# Reshaping a minibinder against a corrinoid adenosyltransferase

Target, from Candidatus Gottesmanbacteria: MKKAVKNATAVAIPNVDNMPSKVKVYTRTGDAGKTSLYGGKRVPKSYLRVEVYGTIDELNSVIGILLSDMGKEDNLANFFKEVQSDLFSIGANLAGDKTDLNLLTGRTAEMEKLIDVMDKELPELKNFILPGGTHLASLAHLARSVCRRAERKVVSLTKTDSRLFAYLNRLSDLLFITARYLNWKNGLKDTLWLKKK

Starting minibinder, 78 residues: DDEEIDEDEFDYFLEMYDYMDDYFRSELYTRGISYKSPSKLLKLYREFLNLLYDFLDNGYNRRDFLKFKRFYEKHFLN

Structure prediction before any mutation:
């Protein structure tokens, strides 16, 4: 029988007054450690921008897959084609192009309206849901998770545009509701996550 | 204070951001989202987002960091 290594217990959220003045660079997350309060070292800004760009490109590819399986006359599909154009513009901006991001504010507002329309048609949730259902809903959930990863990477950039964050933040909300809506339209209930016990 | 925060403060900001955003998004998804008739929870989330936007747009200065931290302490710590 292999000997299991017991991991350290969960660390409570640190109080600011008790934070150490310095965090060791070599402290690793994991089993024995209380990670240092904030973990790793900072990376060069060029690396972070490349990671964000790559994640945006990945998100756009996943949306492309979603679109390939949606109907041509679908108003929601037409909106996601606009999103693909927006994401390309975001990528160009991150790569150093002076691409104008002014359109993102209007798009963010459009996403809020779409969310409201779909939410009104959906049954109230009282539990967390598992990502899945129809093929299209599962792709929307995948896009949502990639979008949230892009969103969190954007927050890590030391000089970011809040319009960029707001756009990605709302897009992940839209993708969540879209996944639910696609299941609902196909007569499929969302799969609830029920904590055992 | 207009000074940019230090590395430890930025790491703490990221922890606060991750925890609060995850909480808000999870709770909003289970209670429904209406931007036309926003719930008390959605209004609080928008306050969180406005503080975040200020911090991002104003160059990560200490004044905005402290406003963000006070919001965290008020609503997520006792």
């Amino acid at each position: 029988m292999k000997k299991a290594v017991k991991n350290a217990t969960a660390v409570a959220i640190p109080n600011v007054d008790n934070m150490p003045s310095k965090v060791k660079v070599y402290t690793r997350t994991g089993d024995a450690g209380k990670t240092s309060l904030y973990g790793g070292k900072r990376v060069p800004k060029s690396y972070l921008r490349v990671e964000v760009y790559g994640t945006i490109d990945e998100l756009n590819s996943v949306i492309g897959i979603l679109l390939s399986d949606m109907g041509k006359e679908d108003n929601l599909a037409n909106f996601f084609k606009e999103v693909q154009s927006d994401l390309f513009s975001i990528g160009a901006n991150l790569a150093g192009d002076k691409t104008d991001l002014n359109l993102l504010t209007g798009r963010t507002a459009e996403m809020e309206k779409l969310i409201d329309v779909m939410d009104k048609e959906l049954p109230e949730l009282k539990n967390f849901i598992l990502p899945g259902g129809t093929h299209l809903a599962s792709l929307a959930h995948l896009a949502r998770s990639v979008c949230r990863r892009a969103e969190r990477k954007v927050v890590s950039l030391t000089k970011t545009d809040s319009r960029l964050f707001a756009y990605l933040n709302r897009l992940s909300d839209l993708l969540f509701i879209t996944a639910r809506y696609l299941n609902w339209k196909n007569g499929l209930k969302d799969t609830l996550w029920l904590k055992k016990k | 204070d207009d000074e940019e925060i230090d590395e430890d403060e930025f790491d703490y900001f990221l922890e606060m951001y991750d925890y609060m955003d995850d909480y808000f998004r999870s709770e909003l998804y289970t209670r429904g989202i209406s931007y036309k008739s926003p719930s008390k929870l959605l209004k609080l989330y928008r306050e969180f987002l406005n503080l975040l936007y200020d911090f991002l747009d104003n160059g990560y200065n200490r004044r905005d960091f402290l406003k963000f931290k006070r919001f965290y302490e008020k609503h997520f710590l006792n």

The site is largely helical. It includes the target's basic R148 and R152, acidic E151 and D173, and nonpolar I115, V155, F165 and F176. The binder meets it with two helices and adjoining loops. Every structure and outcome here is predicted, and none rests on binding measurements.

Each mutant is made from, and compared with, the best design so far, called the reference.

## 1. F10M

Problem: F10, in binder helix 1, rests against target S156. What does F10M do?

Solution: The modelled interface deteriorates. The mutant cannot be placed reliably, so contacts offer no explanation.

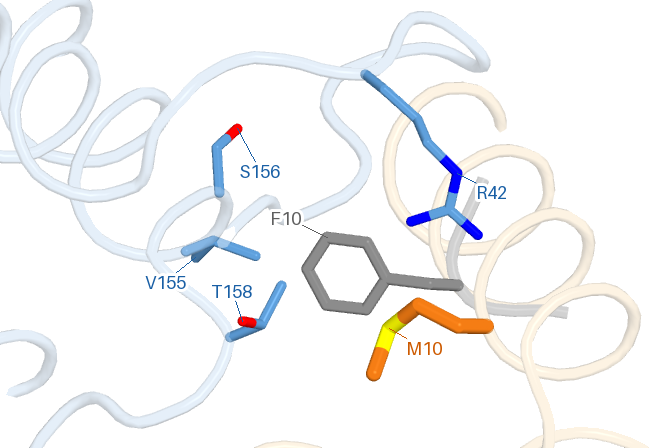
F10M near target V155, S156 and T158, with the old side chain gray, the new one orange and target residues blue. Throughout, dashed lines are the polar contacts of just the one model drawn; the text follows the consensus of the predictions, so the two can differ.

## 2. I33N

Problem: I33, in the loop between the binder helices, touches target I115. How does I33N fare?

Solution: The modelled interface deteriorates sharply, and the pose is uncertain. A polar amide is probably a poor partner for nonpolar I115.

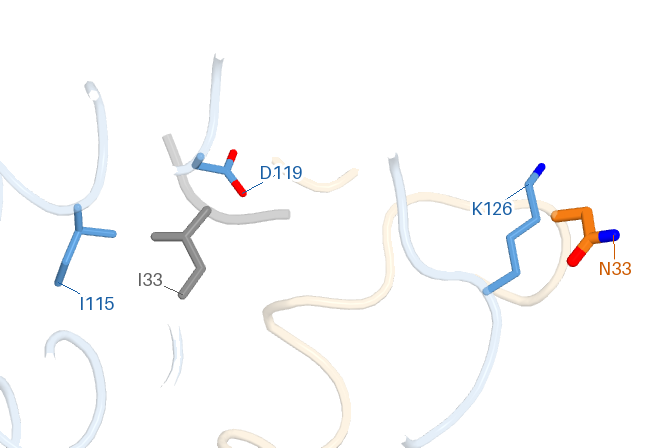
I33N, overlaid on the earlier pose, near target I115, D119 and K126.

## 3. Y19R and E27R

Problem: In helix 1, Y19 touches target I13, while E27 has no steady partner. What follows from Y19R with E27R?

Solution: The modelled interface improves, and this mutant becomes the reference. The pose shifts, R19 makes no lasting contact, and R27 only grazes target F128. These contacts do not explain the gain, and neither substitution can be credited alone.

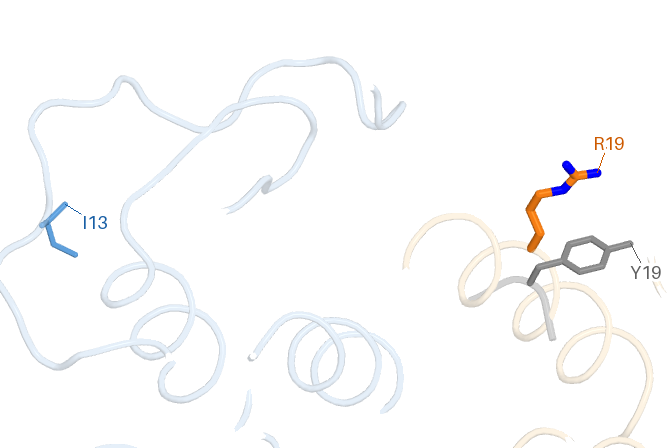
Y19R beside target I13.

## 4. R25F and I33F

Problem: R25, in helix 1, lies against target R148, forms salt bridges with E151 and D173, and hydrogen-bonds to S172. Binder I33 touches target I115 and D173. What do R25F and I33F do together?

Solution: The modelled interface deteriorates greatly, leaving no dependable pose. Phenylalanine cannot replace arginine's polar bonds, a likely cause, though I33F may contribute.

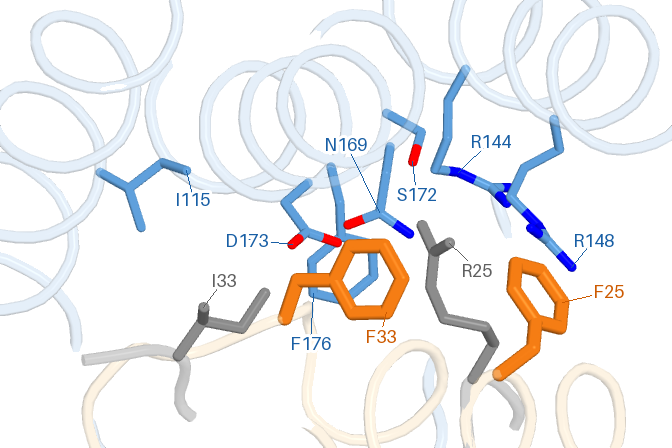
R25F and I33F, overlaid on the earlier pose, near target I115, R148, S172 and D173.

## 5. L56F

Problem: L56, in helix 2, contacts target T160 and S162. What is the effect of L56F?

Solution: The modelled interface improves, so F56 joins the reference. The ring keeps both partners and also reaches target V155 and F165, probably covering this nonpolar patch more fully. As the pose shifts, binder I33 gains target I177, while binder D57 loses both a hydrogen bond to the target S162 backbone and its closeness to like-charged D161.

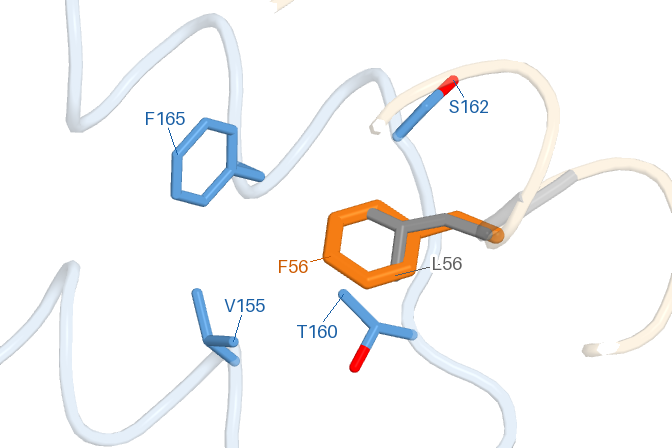
L56F among target V155, T160, S162 and F165.

## 6. E3D

Problem: E3, in the binder's opening loop, has no stable target contact. How does E3D compare?

Solution: The modelled interface is essentially unchanged, and the reference stays. The pose moves, but D3 also lacks a partner, so side-chain length probably matters little here.

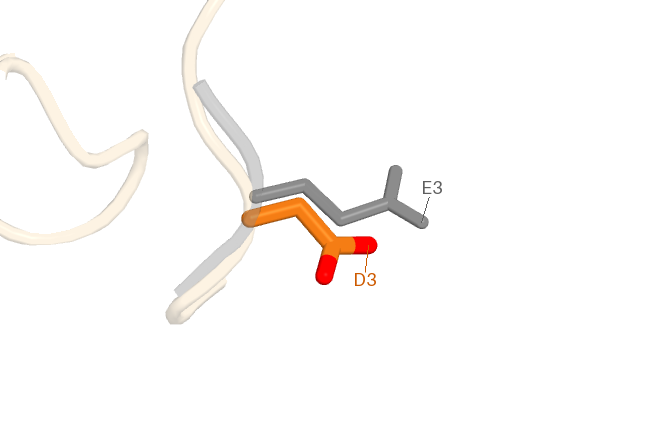
E3D, with no target residue near enough to draw.

## 7. L14V and D22E

Problem: In helix 1, L14 sits against target V155, and D22 just brushes target R152. What happens with L14V and D22E?

Solution: The modelled interface holds about level, and neither substitution is kept. In a shifted pose, V14 lightly touches target V155 and S156, while E22 has no steady partner. Both preserve their chemical class, which may explain the tolerance.

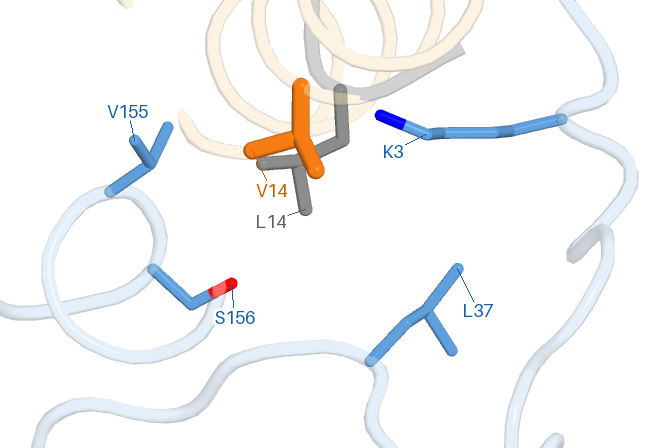
L14V near target L37, V155 and S156.

## 8. L14H and R25W

Problem: Binder L14 contacts target V155, and binder R25 bonds to target E151, S172 and D173. How do L14H and R25W fare?

Solution: The modelled interface deteriorates. H14 touches target V155 and S156, while W25 lies against target R144 and R148 without arginine's bonds. Contacts rearrange elsewhere, and binder Y29 loses its hydrogen bond to D173. The broken polar network is a plausible cause, although R25W is not tested alone.

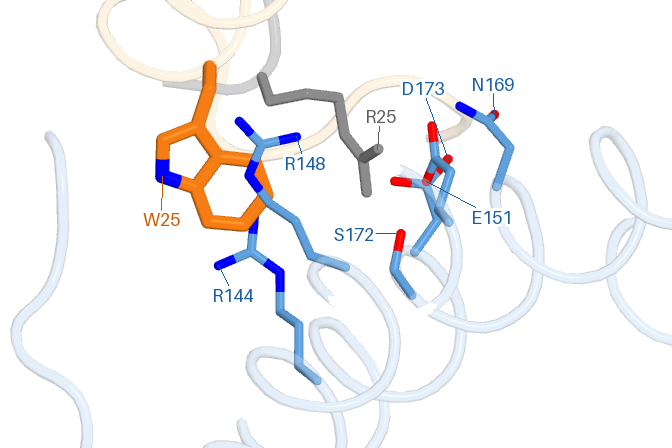
R25W near target R144, R148, E151, S172 and D173.

## 9. F10L and D18L

Problem: In helix 1, F10 touches target S156 and T158, and D18 forms a salt bridge with target R152. What comes of F10L with D18L?

Solution: With this pair, the modelled interface deteriorates. The pose shifts, L10 scarcely reaches T158, and L18 meets R152 without balancing its charge. Either loss could be responsible.

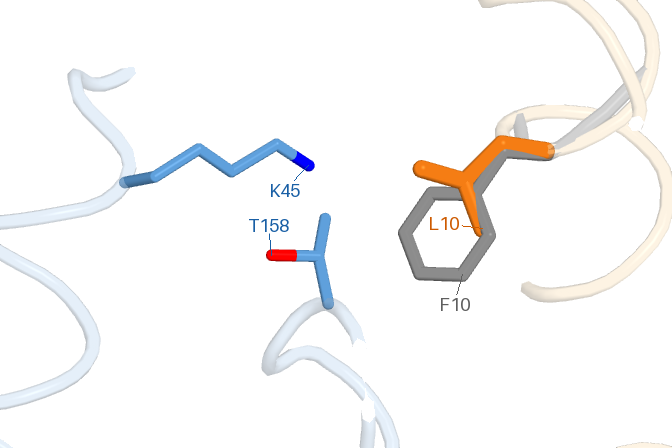
F10L near target K45 and T158, with the old binder overlaid on the new pose.

## 10. D57L

Problem: D57, in helix 2, hydrogen-bonds to target S162. What does D57L change?

Solution: The modelled interface deteriorates markedly. Leucine only skims S162 and cannot accept its hydrogen bond. Farther away, binder Y29 gains target R144, but the binder's loop loses contacts with target I115, D116 and I177. The bond may therefore help seat the whole binder.

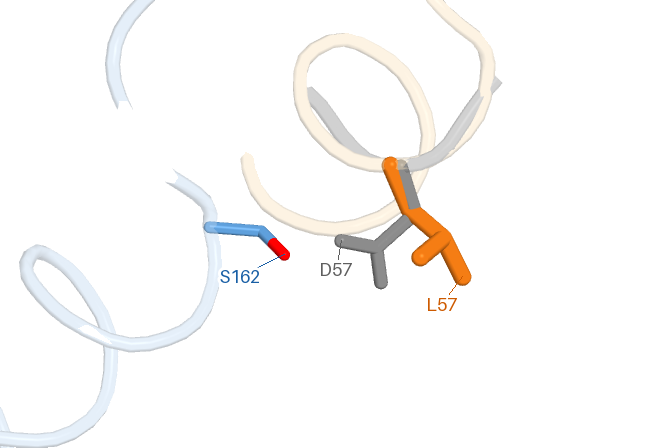
D57L beside target S162, with the old binder overlaid on the new pose.

## 11. L14A and K36M

Problem: Binder L14 rests on target V155, and loop residue K36 makes a backbone hydrogen bond to target D116. What results from L14A with K36M?

Solution: The modelled interface deteriorates severely. Neither new residue holds a contact, and in the shifted pose binder I33 leaves target I115 and I177, while binder Y35 leaves target E112. Alanine may be too short for V155, and losing lysine's charge near D116 may unsettle the loop, but the effects cannot be separated.

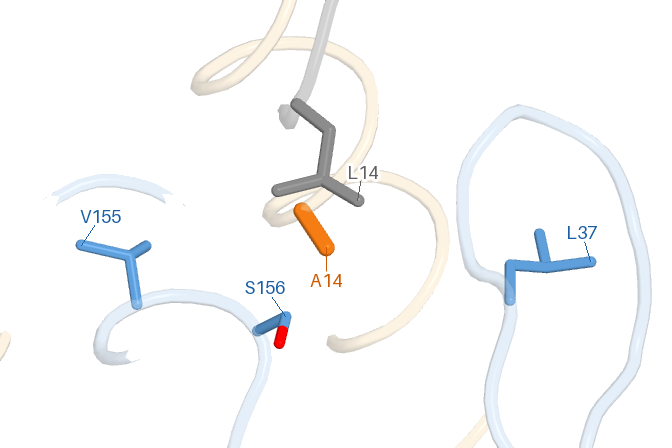
L14A near target L37, V155 and S156.

## 12. D21R

Problem: D21, in helix 1, forms salt bridges with target R148 and R152 but lies near acidic E151. How does D21R fare?

Solution: The modelled interface deteriorates. R21 pairs with E151 and touches R152, but brings positive charge close to R148. The pose shifts, and binder K36 loses its bond to target D116. The two target arginines probably make an acid the better fit.

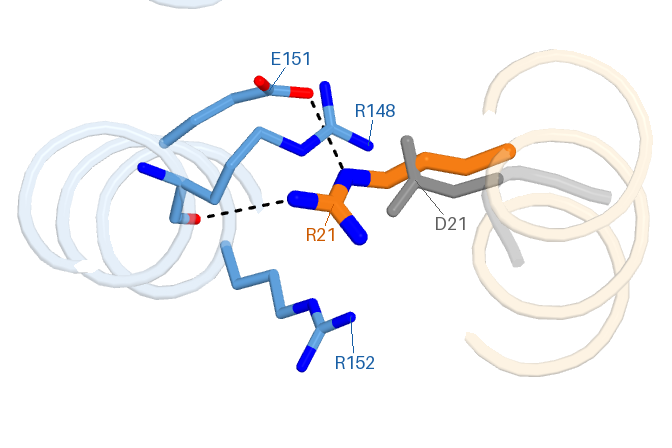
D21R among target R148, E151 and R152.

## 13. L42R

Problem: L42, in helix 2, has no consistent contact with the target. What does L42R do?

Solution: The modelled interface improves, making this the new reference. Binder R42 forms a salt bridge with target D173, while binder T30 and I33 gain target K126 and D119, respectively. The long, positive side chain likely helps by reaching an acid that leucine cannot engage.

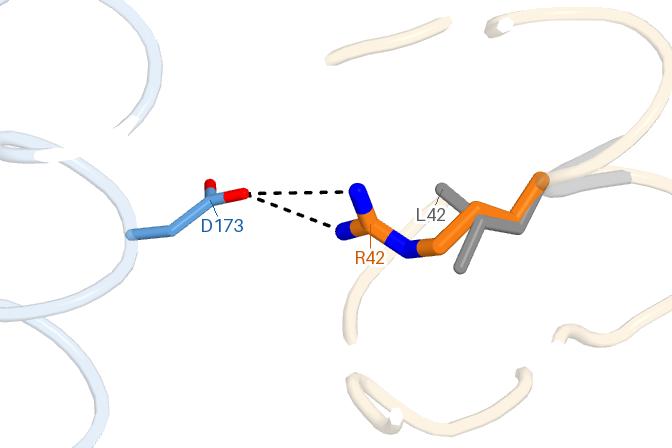
L42R beside target D173, with the old binder overlaid on the new pose.

## 14. R19Y and I33F

Problem: Binder R19 has no steady partner, while I33 nestles among target I115, D119, D173 and I177. What happens with R19Y and I33F?

Solution: Here the modelled interface deteriorates. Y19 finds no lasting contact, F33 moves onto target F176 and I177, and binder Y35 loses its contact with target E112 and its bond to D116. The ring may displace the loop, though undoing Y19R could also matter.

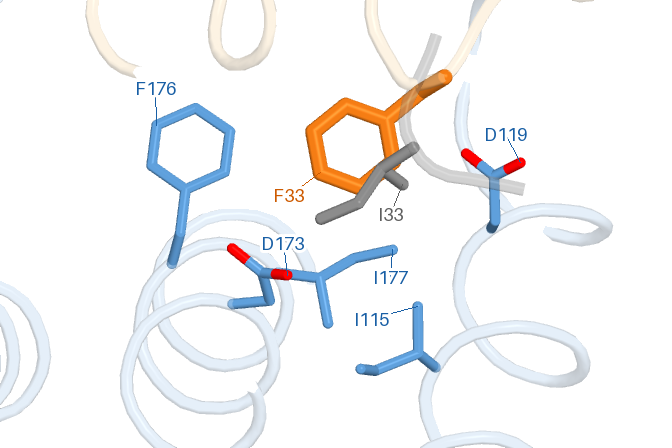
I33F among target I115, D119, D173, F176 and I177.

## 15. F10L and L49I

Problem: Binder F10 touches target S156 and T158, and L49, in helix 2, touches target F165 and N169. How do F10L and L49I fare?

Solution: The modelled interface deteriorates steeply. L10 only grazes T158, I49 keeps just F165, and the shifted binder loses the salt bridge from R25 to target D173. Isoleucine's branching near the backbone may disturb the fit, but F10L could share the blame.

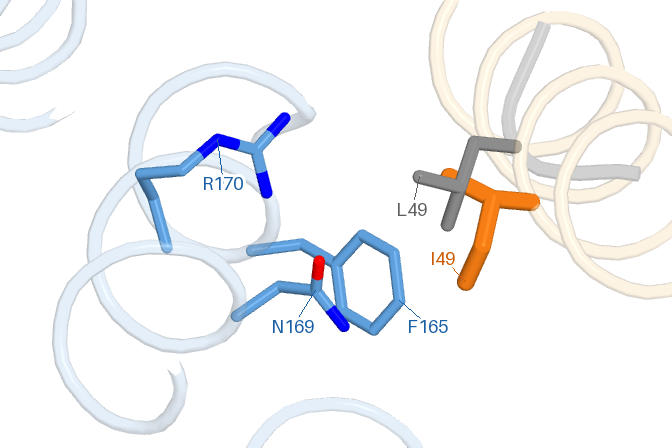
L49I near target F165, N169 and R170.

## 16. K36R

Problem: Binder K36 lies against target D116 and makes a backbone hydrogen bond to it. What does K36R do?

Solution: The modelled interface stays much the same, so the reference stands. R36 retains the bond in a shifted pose, and the conserved positive charge probably makes it a comparable substitute.

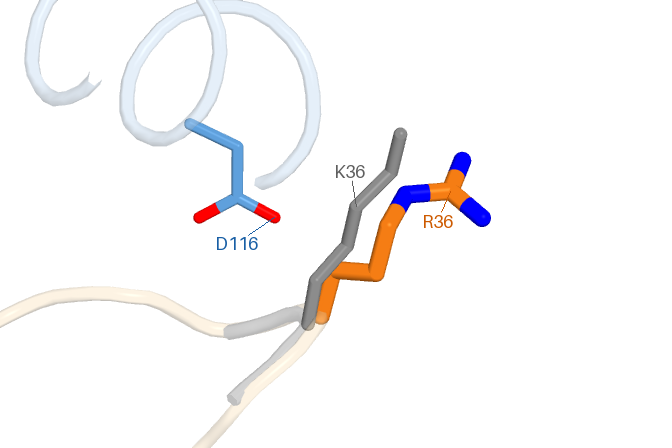
K36R beside target D116.

## What this target wants from a binder

The best design carries Y19R, E27R, L42R and L56F. Its modelled interface improves greatly over the start and is predicted with confidence.

Final sequence: DDEEIDEDEFDYFLEMYDRMDDYFRSRLYTRGISYKSPSKLRKLYREFLNLLYDFFDNGYNRRDFLKFKRFYEKHFLN

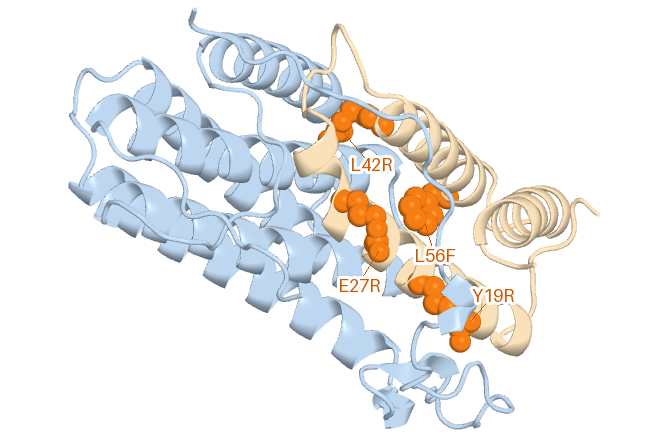
The final complex, with the target pale blue, the binder pale orange and side chains that differ from the start as orange spheres.

The predictions favor complementary charges at the center: binder acids at 18 and 21 facing target R152 and R148, and binder arginines at 25 and 42 facing target D173, with R25 also reaching E151.

On one flank, they favor binder F56 over target V155 and F165, with binder D57 hydrogen-bonded to target S162. On the other, they favor binder I33 against target I115 and I177, and a basic residue at 36 beside target D116. Binder Y17, Y29, Y35 and Y53 add contacts but remain untested. The predictions also favor keeping binder F10, while support for L49 and a medium-sized nonpolar residue at 14, like that for D18 and R25, comes only from paired substitutions.

The predictions disfavor reversing the charge at 21, removing the hydrogen bond at 57, or putting a polar amide at 33. Mutants with an aromatic ring at 25 or 33 also fare poorly.